# Interface mutations in a minibinder against MJ0978

The starting design is an 87-residue minibinder that lays a long strand along a sheet edge of MJ0978, an uncharacterized protein from *Methanocaldococcus jannaschii*. All structures and outcomes here are computed predictions, unverified by measurement.

Target sequence: MGEIILNIRELNLKGEVYRVVNGYAKVKFEEFGVAENMIKYKFISPWIALNEKNYLEYKELDEDGKKELLEKILVGNILSMSKYLDYTVEEKLKAGLLEYEDFVVKYKGNKFIGFWGEFLVNFNIPNYLGIGRKVSKGFGSVIRVEE

Starting design: MKILNDKNYIPVAEIGGKYRSKNLKKKGKIKIYTLRYFPGFRLDEKGNIKKIGIFSSQFDPDASDELIKAHKKEAIKILKELLKKLK

Structure prediction before any mutation:
Amino acid sequence: MGEIILNIRELNLKGEVYRVVNGYAKVKFEEFGVAENMIKYKFISPWIALNEKNYLEYKELDEDGKKELLEKILVGNILSMSKYLDYTVEEKLKAGLLEYEDFVVKYKGNKFIGFWGEFLVNFNIPNYLGIGRKVSKGFGSVIRVEE
Amino acid sequence: MKILNDKNYIPVAEIGGKYRSKNLKKKGKIKIYTLRYFPGFRLDEKGNIKKIGIFSSQFDPDASDELIKAHKKEAIKILKELLKKLK
């Protein structure tokens, strides 16, 4: 585990000046991969689960169908994250959405359906990792719920 | 790094900063923006970044795109410097 304290005094961004009050960087090693038990997570930023292909399908489904579709997408998002980080998933992932709701998210002049809620999955996800679309913009971040 | 040989672990960085604006966007209120960026990554056998994952981050909702981009740019630089010191 390592840590660095940043000593950056000021930033000038298009005439707006910021003073850096505190800056740090550290590295930790976190558990990642298939878990023996179901683990509970919650989204702490909107989950952008849908793309242009399944958006219309989602809107036409009843509540049970919507839940089933989102659970499949959730598993797919975790598998994509794993593949990108060179982790081969060798066991079937099981996911269950708990309390969740959809809402309209506006981002750079476009509208998306975002999701809040909690889910269970048999997979260790380090806190603050993002799943789904637009994770580089802060969407789809999760944290583990210990209860 | 011995833990890096265990497939069930990944290194995750936490890179944070607090930025005090001198620009009074909200009528006389000076704001402090908190930005945190959490990249996960894989290292090669020499300890260099092989792959860097994309995390969600905790950005102050009032932070500008320019500030967020500047933080991310510095975050990657500092991560590389930190990894050099750990070799």

Binder residues 8 to 22 form backbone hydrogen bonds along the target from Phe32 to Val17. The binder's second helix rests against target Ile4, Leu6 and Leu13. Each variant is compared with the baseline, the best design up to that point.

## The flanking loops

N8W changes a binder loop asparagine whose backbone pairs with target Phe32. The variant's engagement with the target likely remains steady, and the baseline stands. Tryptophan keeps the pairing and reaches target Tyr87, but polar links to target Leu85 and Asp86 disappear elsewhere, perhaps cancelling the gain.

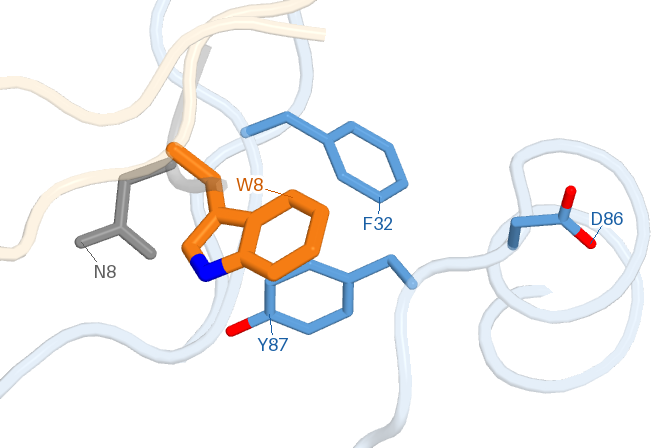
N8W (old side chain gray, new orange) with target Phe32, Asp86 and Tyr87 (blue). Here and below, any dashes link polar atoms that lie close in one sampled model; a bond that most other predictions lack is treated as absent in the text.

I54E replaces a loop isoleucine that only grazes target Gly130. Calculations indicate that it favors complex formation, and it becomes the baseline. The glutamate lies against target Ser136, whose backbone gains a hydrogen bond from binder Ser57. A polar side chain probably suits this spot better than an underused hydrophobic one.

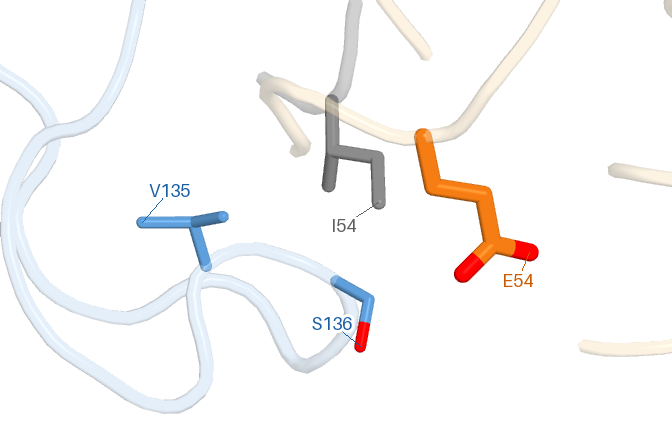
I54E with target Val135 and Ser136.

## The paired strand and its surroundings

Y9K, E14D, F59Y and D65K come together. Binder Tyr9 touches target Glu30 and Glu31, binder Glu14 meets target Tyr24 and Lys26, binder Phe59 leans on target Lys137, and binder Asp65 forms a salt bridge with target Lys108. This combination is predicted to bind more loosely and is dropped. Binder Asp14 bridges to target Lys28 and binder Tyr59 bonds to target Ile44, but position 14 leaves target Tyr24 and position 65 loses its bridge. Those losses may outweigh the gains.

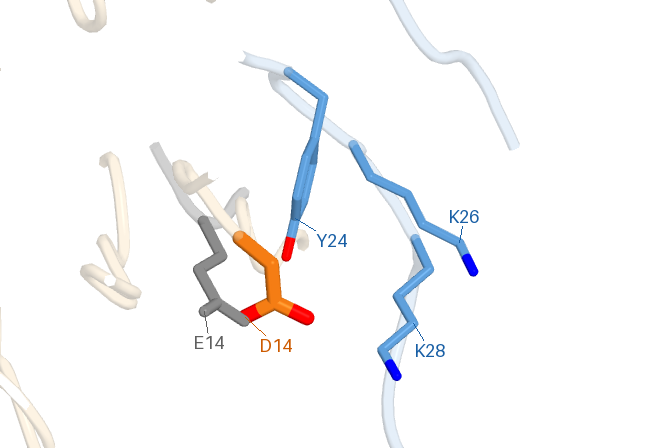
E14D with target Tyr24, Lys26 and Lys28.

G17N, Y19P and N23V alter a glycine skimming target residues 22 to 24, a tyrosine seated on target Leu11, Tyr18 and Val20, and an asparagine bonded to target Glu16. Predicted engagement fades sharply, and the baseline stays. The binder cannot be placed reliably, so its new contacts are unknown. Proline is a plausible cause, since it fits strands poorly and removes the aromatic ring, but its effect is not isolated.

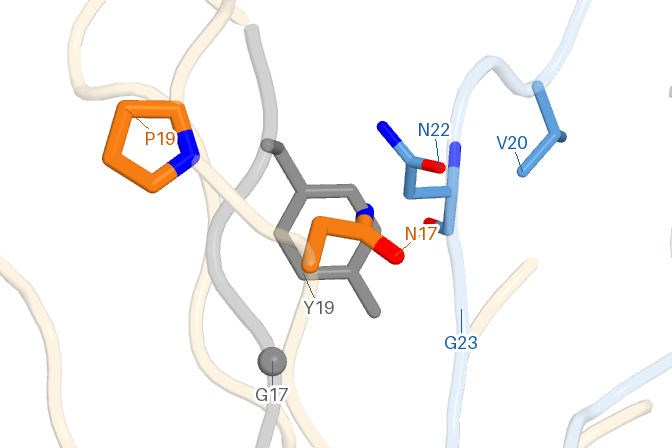
Y19P and G17N with target Val20, Asn22 and Gly23, the old binder overlaid on the new pose.

G16I, R36L and L67Y replace a glycine paired with target Tyr24, an arginine brushing target Tyr24 and Tyr128, and a leucine against target Leu13 and Tyr18. In the calculations, the set strongly disfavors complex formation and is discarded. The binder shifts: its Ile16 presses on target Tyr24, which its Glu14 releases, and its Tyr67 retains only target Leu13. Added bulk at position 16 or 67 may force the move.

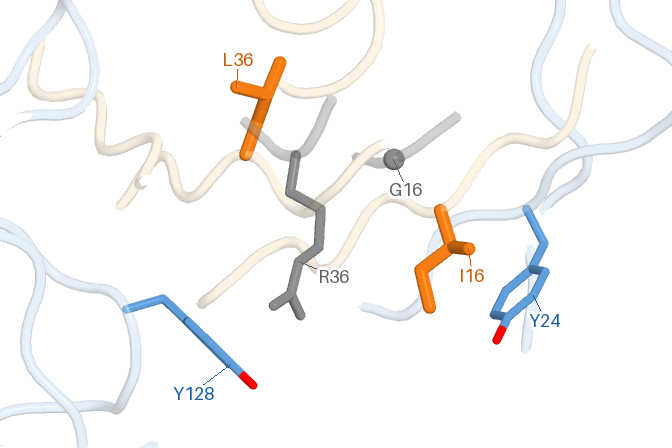
G16I and R36L with target Tyr24 and Tyr128.

K18I, S21F and L82R affect a lysine paired with target Val21 and Asn22, a serine touching target Glu16 and Tyr18, and a leucine nestled among target residues including Ile4, Ala25 and Val27. Binding is expected to be looser, so none is kept. Binder Ile18 adds packing, but its Phe21 forfeits a hydrogen bond to target Glu16 and its Arg82 touches only target Ile4. A charge probably fits that largely hydrophobic patch poorly.

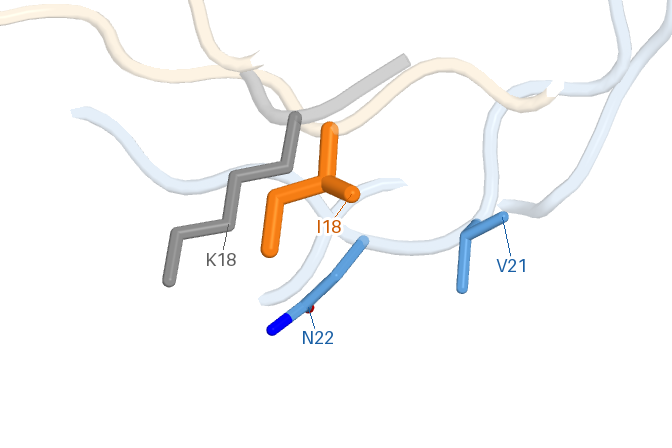
K18I with target Val21 and Asn22.

D6N, P11Y and E14D change an aspartate with no lasting contact, a proline on target Phe29, and the glutamate beside target Tyr24 and Lys26. Modelled engagement intensifies slightly, and all three enter the baseline. Binder Tyr11 spans target Val27 and Phe29, binder Asp14 keeps its hydrogen bonds, and binder Asn6 hardly reaches the target. Broader hydrophobic coverage by the tyrosine is one possible explanation.

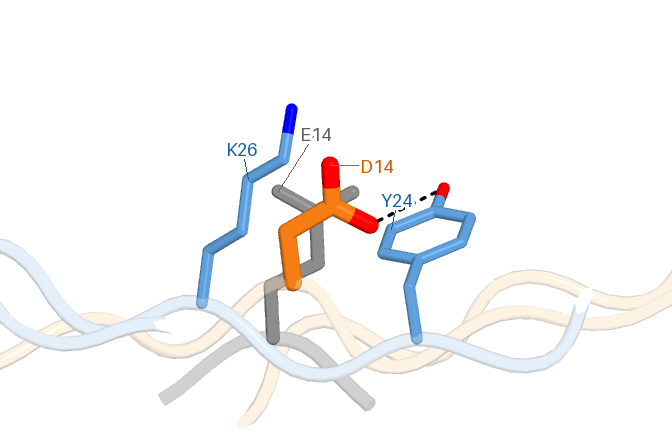
E14D with target Tyr24 and Lys26.

## The central loop and the ends of the strand

S56A trims a loop serine that bonds to the backbone of target Tyr128 and touches target Leu129. It is computed to be neutral toward complex formation and is not adopted. Alanine still contacts target Tyr128, and new hydrogen bonds from nearby binder residues to target Tyr84 and Ser136 may offset the missing hydroxyl.

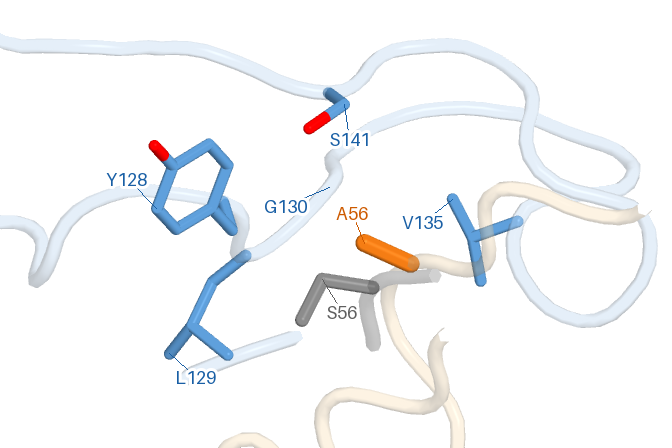
S56A with target Tyr128, Leu129, Gly130, Val135 and Ser141.

The reversions Y11P and D14E, facing target Val27 and Phe29 and target Tyr24 and Lys26 respectively, accompany K22E and F59Y. Binder Lys22 bridges to target Glu10 but sits near the like-charged target Arg19, while binder Phe59 touches target Lys137. The prediction is looser binding, and the baseline holds. The new glutamates bridge to target Lys26 and Arg19, yet the bridge to target Glu10 goes, proline misses target Val27, and binder Tyr59 makes only faint contact. Reduced packing may contribute.

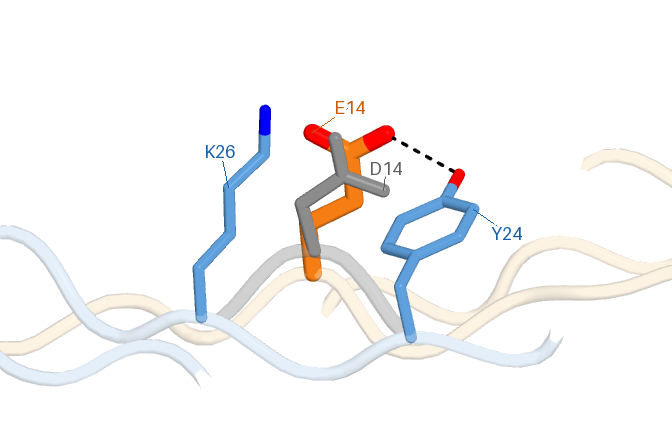
D14E with target Tyr24 and Lys26.

D14E and K22E return, from the same surroundings, with N6D and G17M. Binder Asn6 lightly touches target Phe29, as binder Gly17 does target Asn22 and Gly23. Engagement is predicted to intensify, and this variant becomes the baseline. Binder Met17 reaches target Leu6 and Val20, and binder Glu14 bridges to target Lys26, although binder Glu22 lies near the like-charged target Glu10. Methionine filling vacant hydrophobic space is a likely reason, but it is not tested alone.

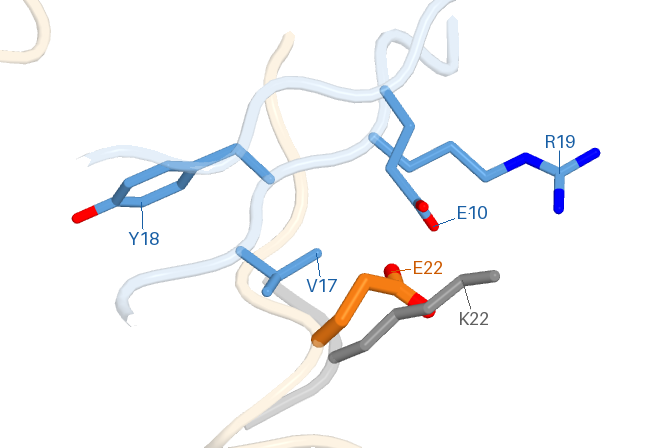
K22E with target Glu10, Val17, Tyr18 and Arg19.

Y11P, P39L, F55L and S57G replace the tyrosine on target Val27 and Phe29, a proline without stable contacts, a phenylalanine among target Met81, Tyr84, Leu85 and Leu129, and a serine grazing target Tyr128. Calculations show little effect on complex formation, leaving the baseline unchanged. Binder Pro11 gives up target Val27 and binder Leu55 gives up target Met81 and Tyr84. A new backbone hydrogen bond between binder Gly57 and target Val135 may compensate.

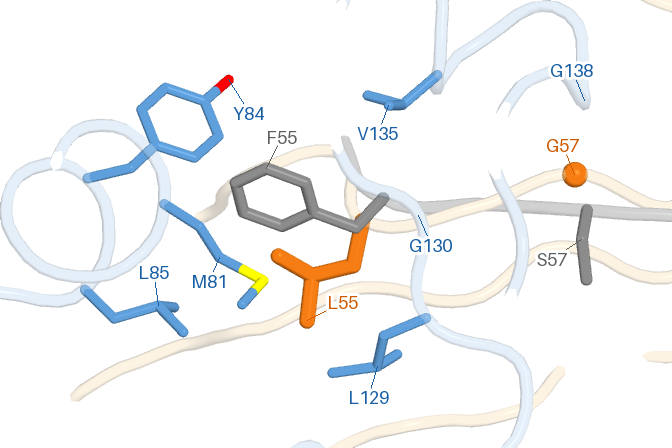
F55L and S57G with target Met81, Tyr84, Leu85, Leu129, Gly130, Val135 and Gly138.

## Charged and aromatic positions along the interface

E14D alone shortens the glutamate that bonds to target Tyr24 and bridges to target Lys26. The variant is expected to bind much like the baseline, which stays. Aspartate loses the salt bridge but keeps the hydrogen bonds, suggesting that the bridge is dispensable and that other mutations drive the earlier results involving position 14.

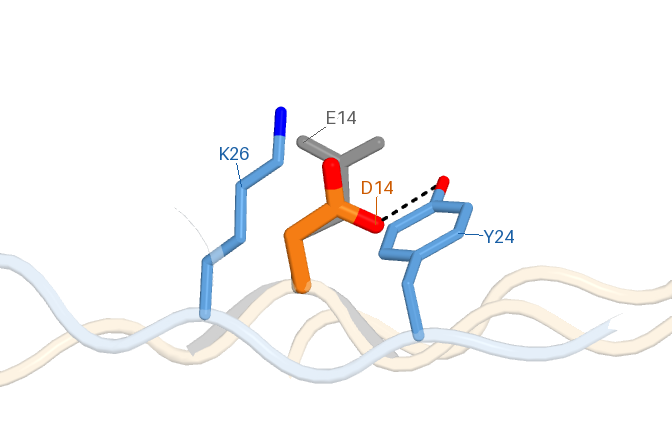
E14D with target Tyr24 and Lys26.

R20E, G40P, S57R and D65K alter an arginine paired with target Arg19, a glycine and a serine with only glancing contacts, and an aspartate linked to target Tyr107 and Lys137. Modelled engagement remains steady, and nothing carries forward. Binder Glu20 bridges to target Arg19, binder Pro40 meets target Leu85 and Leu129, and binder Arg57 bonds to the backbone of target Lys137. Lost contacts at binder positions 55 and 65 may balance these gains.

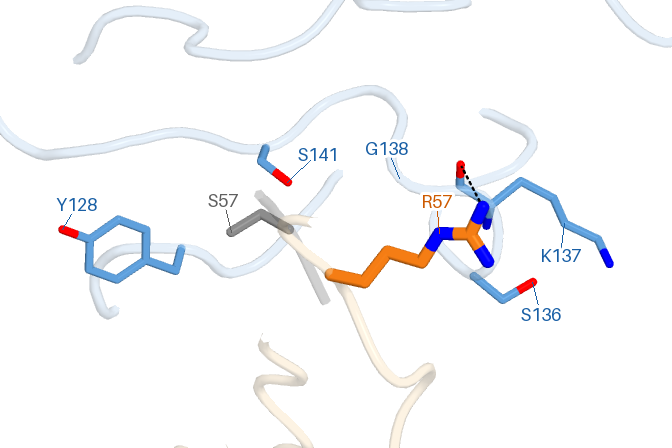
S57R with target Tyr128, Ser136, Lys137, Gly138 and Ser141.

R20Y, R42K, S57R and S64D change the arginine beside target Arg19 and Val21, another bonded to target Leu85, and two serines at the fringe of the interface. The set is computed to be neutral toward complex formation and is not retained. Binder Tyr20 removes a like-charge pairing, binder Lys42 adds a bond to target Asp86, and binder Arg57 reaches target Ile44. The contacts do not clearly explain why no benefit follows.

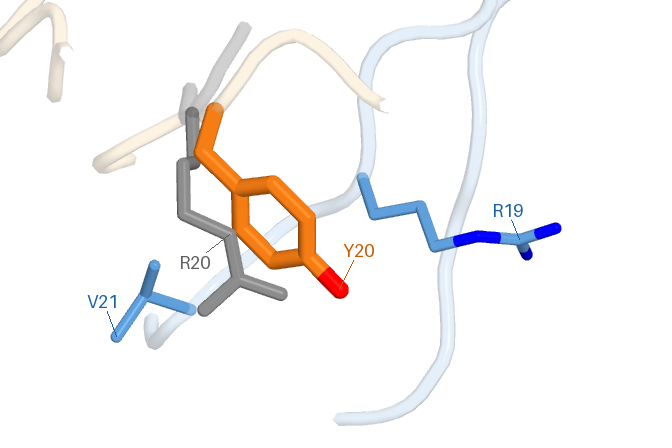
R20Y with target Arg19 and Val21.

Y11P, F59Y and H71F replace the tyrosine on target Val27 and Phe29, the phenylalanine on target Lys137, and a histidine with no consistent contact. Predicted binding is slightly looser, so the baseline remains. Binder Tyr59 keeps its partner and binder Phe71 finds none, while proline again loses target Val27, which may account for the small cost.

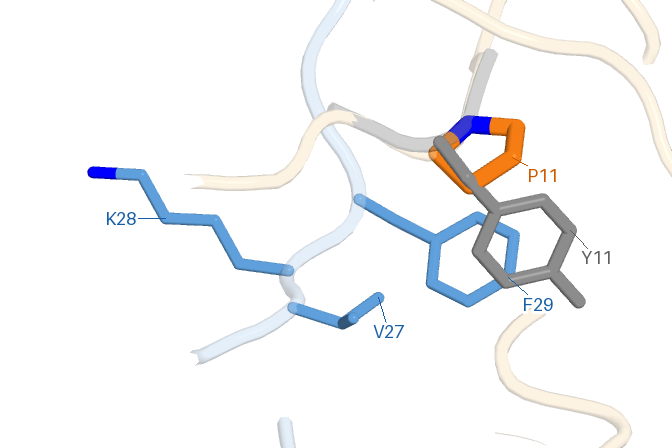
Y11P with target Val27, Lys28 and Phe29.

## The whole interface

The best design carries P11Y, G17M, K22E and I54E. It is predicted to be far better than the start, with a confidently modelled interface.

Final design: MKILNDKNYIYVAEIGMKYRSENLKKKGKIKIYTLRYFPGFRLDEKGNIKKIGEFSSQFDPDASDELIKAHKKEAIKILKELLKKLK

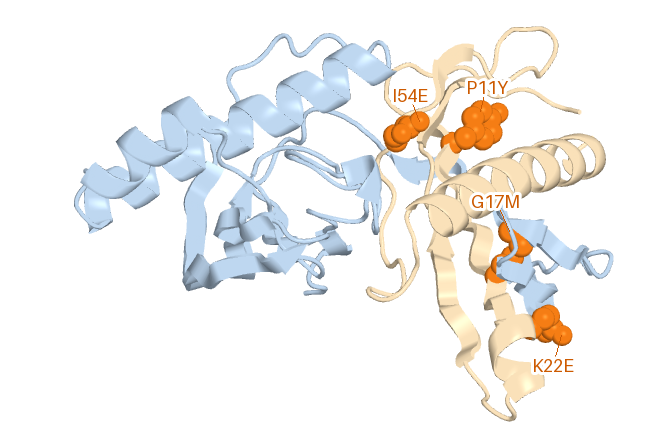
The final complex, with the target pale blue, the binder pale orange and side chains that differ from the start as orange spheres.

The predictions favor a binder that pairs its backbone along target Val17 to Phe32 and covers the adjoining hydrophobic patches. Favored binder residues are Tyr11 over target Val27 and Phe29, Met17 against target Leu6 and Val20, Tyr19 on target Leu11 and Tyr18, and leucines at 67 and 82, although these preferences come from combined mutations. Glutamate at binder position 54, beside target Ser136, is the only gain shown in isolation. Binder position 14 accepts either acidic residue, and position 55 appears to tolerate leucine as well as phenylalanine.

The predictions argue against sets that put proline at binder position 19, bulk at 16 and 67, or charge at 82, and every variant containing F59Y fares at least slightly worse. Extra salt bridges to target Arg19 or Lys26 bring no dependable benefit, so preserving strand pairing and hydrophobic packing takes priority.